User: The target is an AlpA family transcriptional regulator from an unclassified Acidovorax.

Target sequence: MHASSAIEASGTRILRLPDTLKKTGLSKSGIYQRIRARTFPQPVRLGARAVGFVEREVDAFLSELMAKRTHAEGAKR

Starting nanobody, numbered sequentially: QVQLVESGGGLVQAGGSLRLSCAASGRTFSDYNMAWFRQAPGKEREFVAAVVFNSITFYADSVKGRFTISRDNAKNTVFLQMNSLKPEDTAVYYCAAADGDYDIGDPSDAEYWGQGTQVTVSS

The two are predicted to dock like this:
């Protein structure tokens, strides 16, 4: 029940590309295009041969999309 | 439907340099992670270098500090600058394209391969 404990805040997670696709609903080409355009979180190096995305940054991207929907609905209605 | 053609191989003395090019034709070059592999006679094909997500580079330990991978999306070309060459760098060098899943350096993840270019380093 304890929200926002230091343990929860320290639980930064890295998503590999497949989980990023599942979480966002974007296609692979859509992710690559947005990385090029800098409209998606930039990938981070995880080690000698691995790359991933910071989940908190992907979540922020998704939150921004939801905010745009809310503003668009308010503006039209 | 991507075709990859390597060039720039040849014979060079130890300590010398070569620059390999990999020209890609077909669609959507910028959507692929690109890599170089090499294969010496009697050995398995091994990872050399990769550029993923158009900007992040990886190198095999045996080539770090000597080789540099780069890509030019406008020219659909990937380069491998090889400096301080050693006889053990002698191999056929292959360009590969993979669709962004990864085990960077796993040849089974490559979707397309070039025909290869021979690099021979004499002692």
């Amino acid at each position: 029940m304890h929200a926002s404990s230091a343990i929860e805040a320290s639980g930064t997670r890295i998503l590999r590309l497949p989980d990023t696709l599942k979480k966002t609903g974007l296609s692979k080409s859509g992710i690559y295009q947005r990385i090029r355009a800098r409209t998606f979180p930039q990938p981070v190096r995880l080690g000698a041969r691995a790359v991933g995305f910071v989940e908190r940054e992907v979540d922020a991207f998704l939150s921004e999309l939801m905010a745009k929907r809310t503003h668009a609905e308010g503006a039209k209605r | 439907q991507v075709q990859l053609v390597e060039s720039g191989g040849g014979l060079v003395q130890a300590g010398g340099s070569l620059r390999l090019s990999c020209a890609a034709s077909g669609r959507t070059f910028s959507d692929y992670n690109m890599a170089w592999f090499r294969q010496a006679p009697g050995k398995e094909r091994e990872f050399v270098a990769a550029v993923v997500f158009n900007s992040i580079t990886f190198y095999a330990d045996s080539v770090k500090g000597r080789f540099t991978i780069s890509r030019d999306n406008a020219k659909n070309t990937v380069f491998l600058q090889m400096n301080s060459l050693k006889p053990e760098d002698t191999a056929v060098y292959y360009c590969a394209a993979a669709d962004g899943d990864y085990d960077i350096g796993d040849p089974s993840d490559a979707e397309y391969w070039g025909q290869g270019t021979q690099v021979t380093v004499s002692s």

Expert: All structures and binding effects here are predictions, so they may be mistaken.

User: What do F53->L and N54->D do in the binder's CDR2?

Expert: Neither original residue has a known partner, since the starting nanobody cannot be placed reliably. The design is predicted to bind about as well as the start, which remains the reference. Its position is still uncertain.

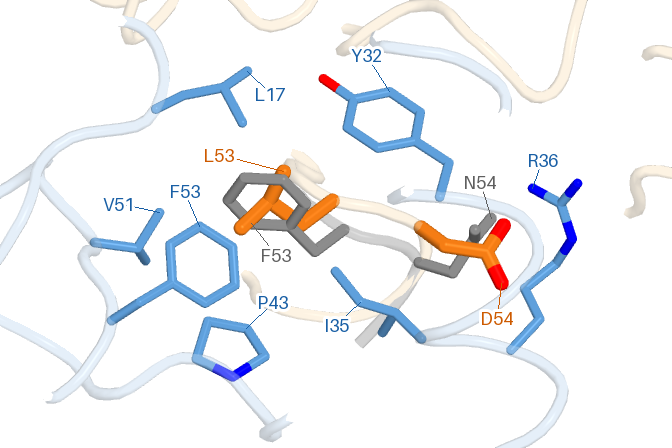
F53->L and N54->D near target Y32, I35 and R36, with old side chains gray, new ones orange and target residues blue. The close-ups each come from a single predicted structure, whose polar contacts are dashed; some don't hold up in repeat predictions, and the text doesn't count them.

User: What about S30->D and N33->F in CDR1?

Expert: These also lack established contacts. The calculation has no real preference, and the added charge and ring bring no definite pose.

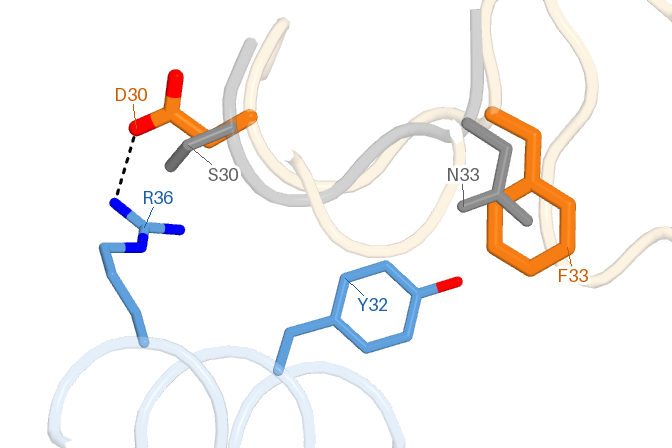
S30->D and N33->F with target Y32 and R36.

User: And D31->N in CDR1 with Y102->R in CDR3?

Expert: With no known partners to lose, the design is about as likely to bind, by the model. Making the binder more positive leaves its placement unresolved.

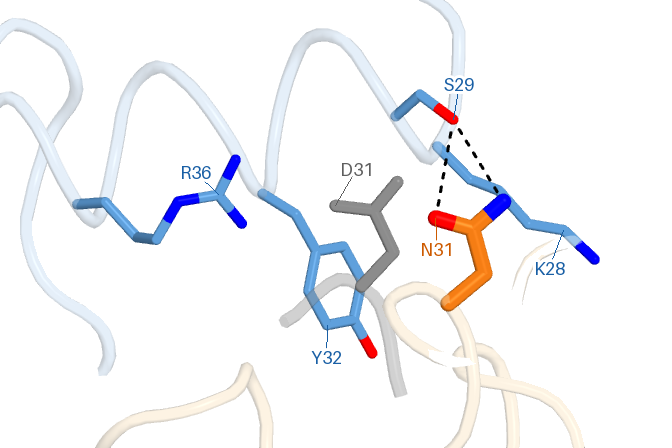
D31->N with target K28, S29, Y32 and R36.

User: How do I56->N in CDR2 and G100->H in CDR3 fare?

Expert: Neither old residue has a dependable contact. The pair is computed to be unfavorable. Losing a hydrophobic side chain or a flexible glycine could matter, but there is no reliable pose to explain it.

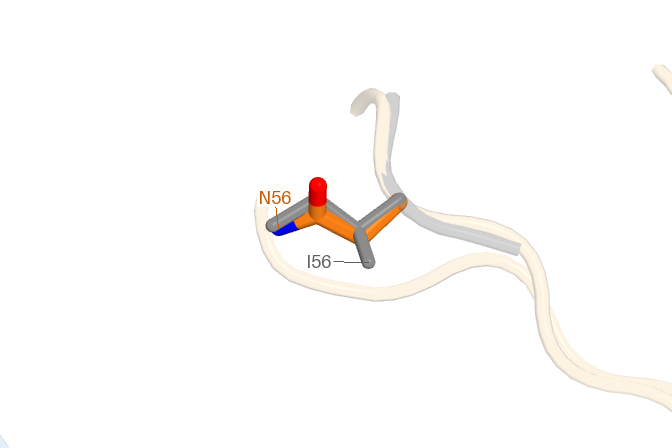
I56->N, with the old binder laid onto the new pose and no target residue close enough to draw.

User: What about F58->Q in CDR2 with I104->V in CDR3?

Expert: Their partners are likewise unknown. This design is predicted to bind worse and remains unplaced. Both changes reduce hydrophobic surface, which may be the cost.

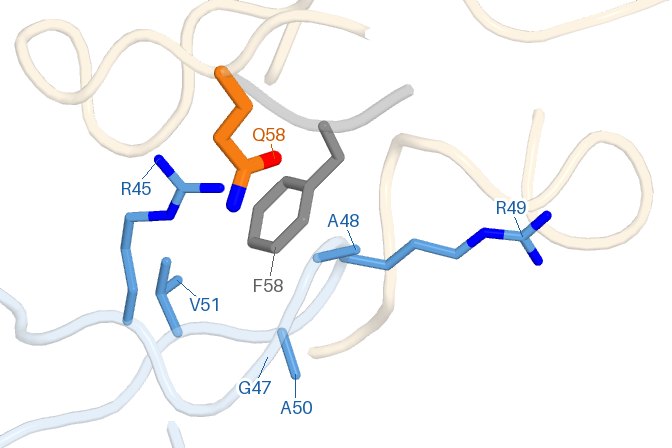
F58->Q with target R45, A48, R49 and V51.

User: Suppose CDR2 takes T57->D and CDR3 takes Y102->E?

Expert: Again there are no firm contacts beforehand. Predicted binding hardly moves, and the extra negative charge does not settle the binder anywhere.

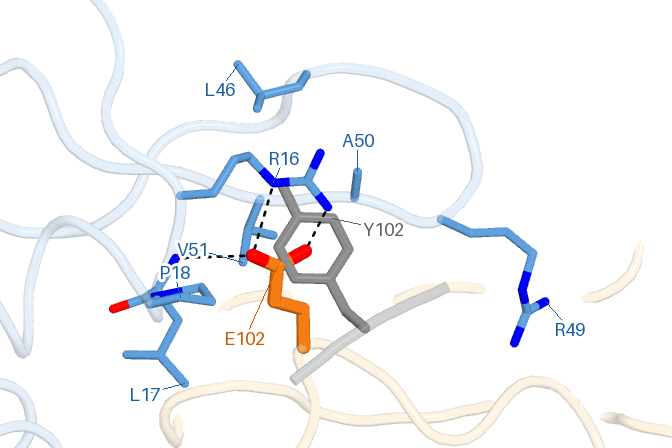
Y102->E with target R16, L17, P18 and R49.

User: And S30->E with Y102->F?

Expert: Neither position has an assigned partner yet. The calculation rates this level with the start, still the reference, and the pose stays uncertain.

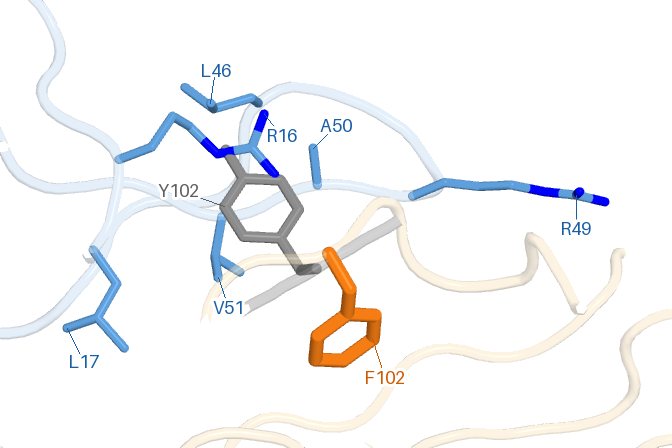
Y102->F with target R16, L17 and R49.

User: What happens with N54->W and Y102->S?

Expert: Both replace residues without known contacts. The design is predicted to bind better and becomes the reference. A clear pose emerges, with W54 lying against target Y32 and R36 while S102 only grazes target R16. Tryptophan's broad ring suits aromatic and arginine neighbors, so it is the likelier contributor, though the changes are not separated.

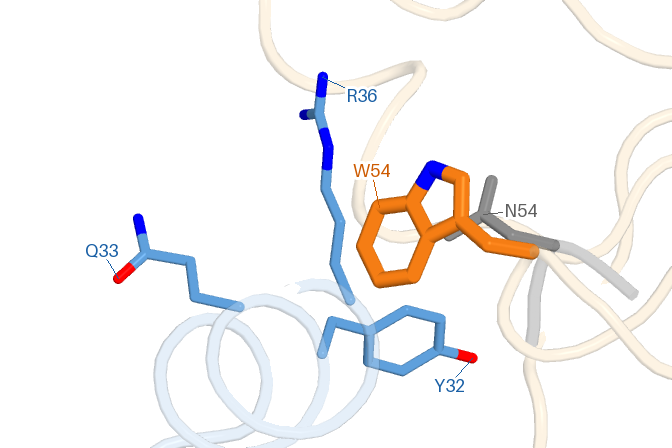
N54->W with target Y32, Q33 and R36.

User: From there, what do F53->G and W54->D do?

Expert: Binder F53 rests in a hydrophobic patch of target L17, Y32, I35, P43, V51 and F53, and W54 covers target Y32 and R36. The changes are strongly disfavored by the calculation. The defined pose disappears, probably because glycine and aspartate cannot cover the surface those rings buried.

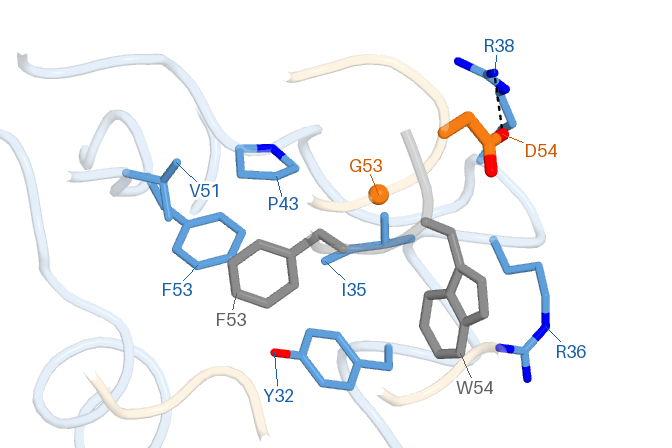
F53->G and W54->D with target Y32, I35, R36, P43 and V51.

User: What about I56->K with S102->R?

Expert: I56 sits against target P43, R45 and V51, and S102 brushes target R16. This design is much less likely to bind, by the model, and has no dependable placement. Each change puts a positive charge near a target arginine, so repulsion is plausible, as is lost hydrophobic packing at 56.

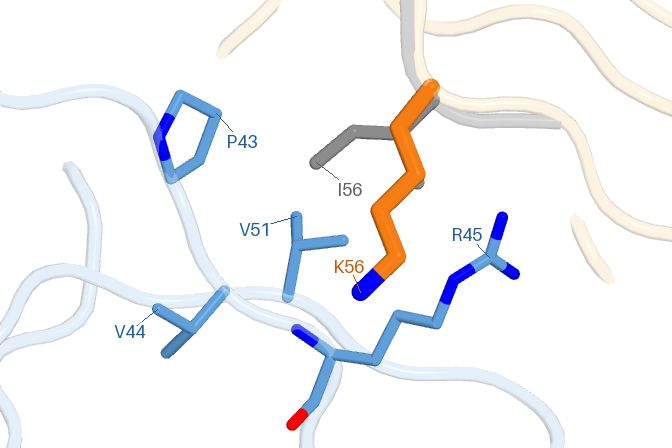
I56->K, with the variant laid onto the earlier design's pose, beside target P43, V44, R45 and V51.

User: And binder Y32->L in CDR1 with D103->G in CDR3?

Expert: The binder's Y32 scarcely meets the target's Y32, while D103 forms a salt bridge with target R16. Predicted binding is worse. The pose becomes uncertain, and the missing salt bridge is a reasonable suspect, although the leucine could contribute.

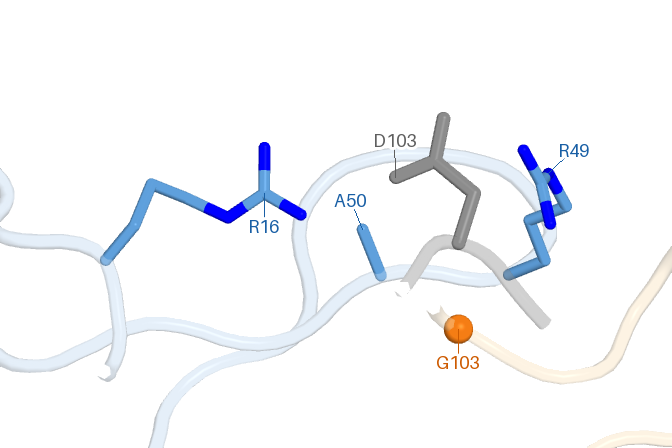
D103->G with target R16, R49 and A50.

User: How about T57->D with D99->K in CDR3?

Expert: T57 makes a backbone hydrogen bond to target R45, and D99 a salt bridge with target K28. The pair is computed to be roughly neutral, so the reference stays. D57 keeps the backbone bond, and K99 makes one to K28 in place of the salt bridge. That charge pairing therefore seems dispensable.

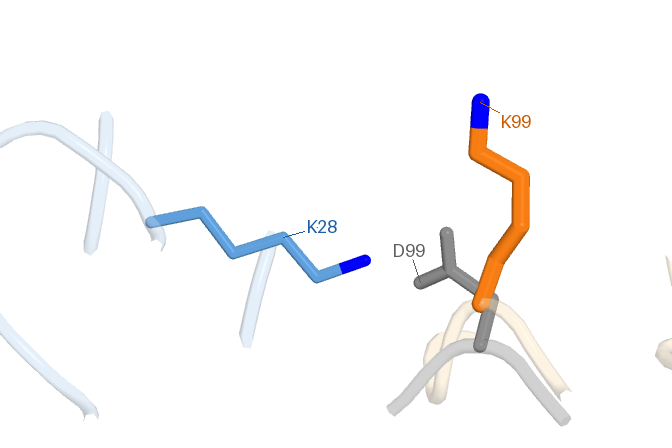
D99->K with target K28.

User: What do binder Y32->W and F53->M give?

Expert: Binder Y32 is marginal to the interface, whereas binder F53 fills the hydrophobic patch. The design is predicted to bind about equally well and is not kept. W32 remains marginal, and M53 reaches the same patch except for target I35, suggesting that flexible methionine can stand in for the ring. Elsewhere, D31 gains packing on target Y32, and G105 replaces I104 in hydrogen bonding to target R49.

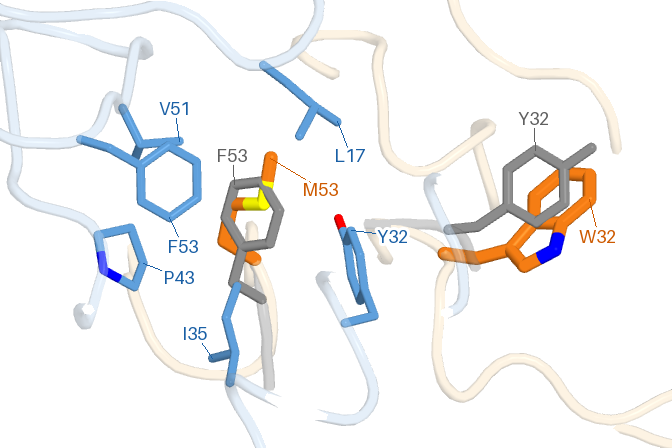
F53->M and Y32->W with target L17, Y32, P43, V51 and F53.

User: And F53->I with D99->Y?

Expert: Binder F53 occupies that same patch, and D99 pairs with target K28. The calculation heavily disfavors this design. No reliable pose remains. Isoleucine branches close to the backbone and may fit the patch less well than phenylalanine or methionine, but the tyrosine's part cannot be separated here.

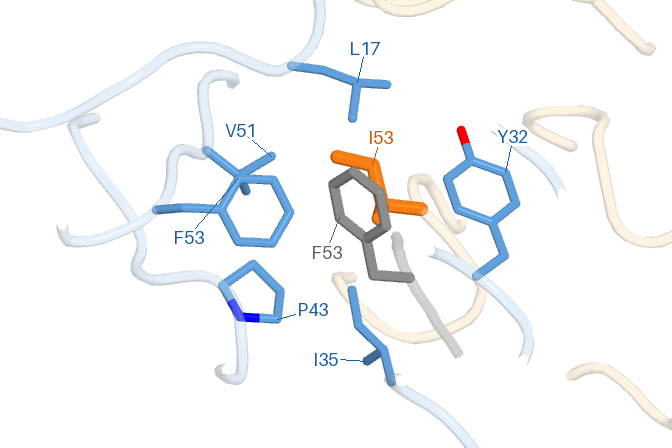
F53->I with target L17, Y32, I35, P43 and V51.

User: What about D31->T with G100->F?

Expert: D31 makes a backbone hydrogen bond to target K28 and both packs against and hydrogen bonds to target S29. G100 just skims target L17 and Y32. The pair is computed to be favorable and becomes the reference.

T31 only brushes target K28, S29 and Y32, and F100 finds no consistent partner. Binder N33 gains packing on target Y32 and F58 on target A50, while V52, I56 and F58 lose it on target V51. These contacts do not readily explain the gain.

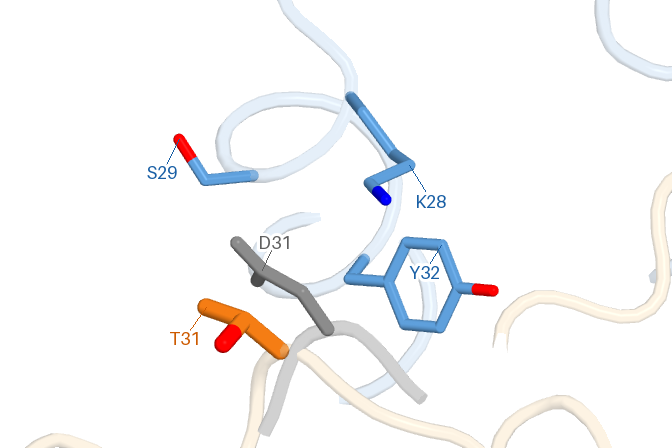
D31->T with target K28, S29 and Y32.

User: How do I56->W and D99->Y fare on that reference?

Expert: I56 now lies against target P43 alone, and D99 packs and forms a salt bridge with target K28. This design is more likely to bind, by the model, and both changes carry forward.

W56 spreads over target P43, V44, R45 and V51, and Y99 over target K28, S29 and Y32. Their wider coverage probably outweighs the losses: the salt bridge, binder F53's packing on target L17 and F53, and W54's hydrogen bond to the target Y32 backbone. Since Y99 is accommodated here, the earlier setback points more toward F53->I.

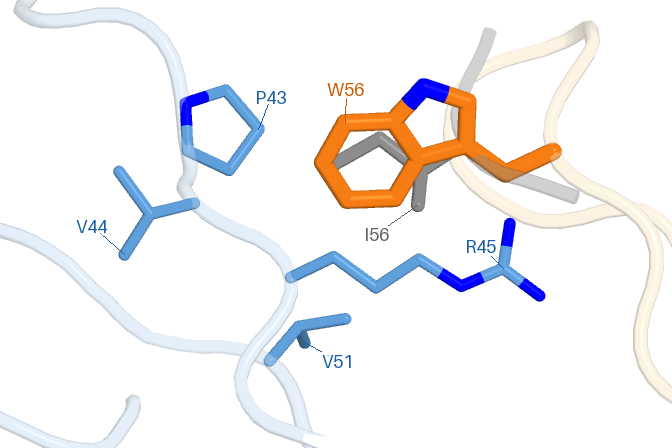
I56->W with target P43, V44, R45 and V51.

User: What about F100->I with S102->Y?

Expert: In this reference, F100 lightly brushes target L17 and Y32, and S102 hardly reaches target R16. The calculation favors the pair, making it the new reference.

I100 packs against target V51 and makes a backbone hydrogen bond to target Y32. Y102, the original residue restored, lies on target R16 and P18 with a backbone hydrogen bond to R16. Binder D101 also gains a backbone-to-backbone bond with target L17. CDR3 appears to seat more closely, though neither change can take sole credit.

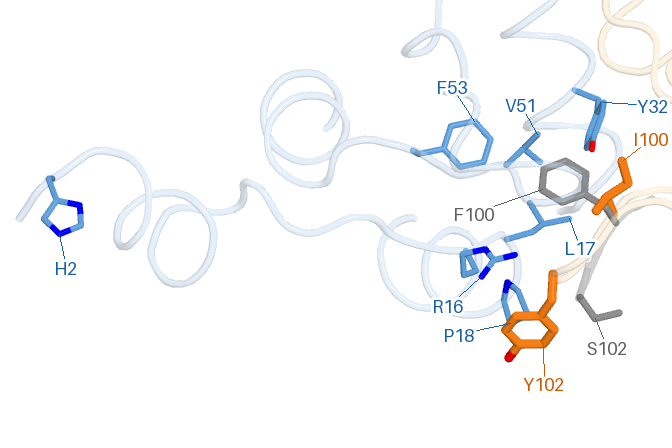
S102->Y and F100->I with target R16, L17, P18, Y32 and V51.

User: And W54->Y with D101->G in CDR3?

Expert: W54 rests on target Y32, I35 and R36. D101 has its backbone bond with target L17, packing on P18 and a salt bridge with K28. The design is predicted to bind far worse, so the reference stands.

Y54 holds no lasting contact, and G101 retains only the backbone bond. Tyrosine may be too small to span the helix as tryptophan does, and glycine cannot pair with lysine. Either loss could dominate.

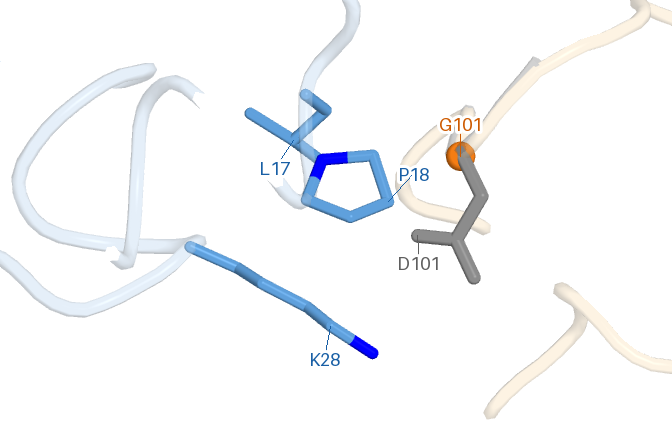
D101->G with target L17, P18 and K28.

User: Which design is best overall?

Expert: It is the one obtained with F100->I and S102->Y. It differs from the start by D31->T, N54->W, I56->W, D99->Y and G100->I, has a confidently modelled interface, and is predicted to bind far better.

Its sequence: QVQLVESGGGLVQAGGSLRLSCAASGRTFSTYNMAWFRQAPGKEREFVAAVVFWSWTFYADSVKGRFTISRDNAKNTVFLQMNSLKPEDTAVYYCAAAYIDYDIGDPSDAEYWGQGTQVTVSS

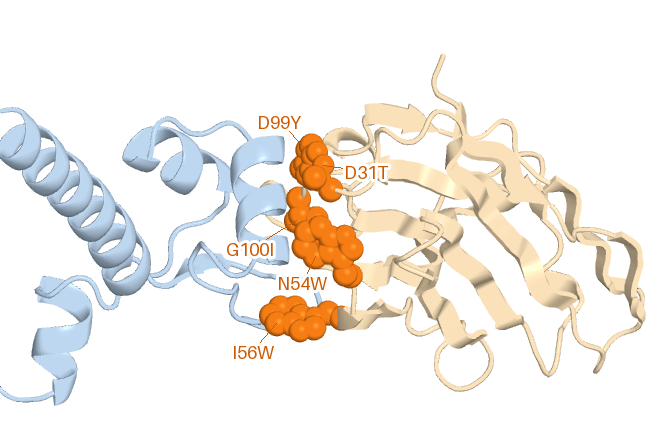
The whole final complex, with the target pale blue, the binder pale orange and side chains that differ from the start as orange spheres.

User: What does this target want from a binder?

Expert: The predictions favor large hydrophobic side chains in CDR2. Binder F53, or possibly methionine, fills the patch around target Y32, P43 and V51. W54 covers the helix at target Y32, I35 and R36, while W56 and F58 lie along the loop from target P43 to R49.

In CDR3, they favor aromatic Y99 against target K28, S29 and Y32, aliphatic I100 against target V51, and Y102 against target R16 and P18. Acidic D101 and D103 pair with target K28 and R16, and I104 adds packing and a backbone bond at target R49.

They argue against glycine or isoleucine at binder 53, smaller residues at 54, polar ones at 56 or 58, positive charges facing target R16 and R45, and removal of the acids at 101 and 103. Because every change came paired with another, these individual preferences remain inferences.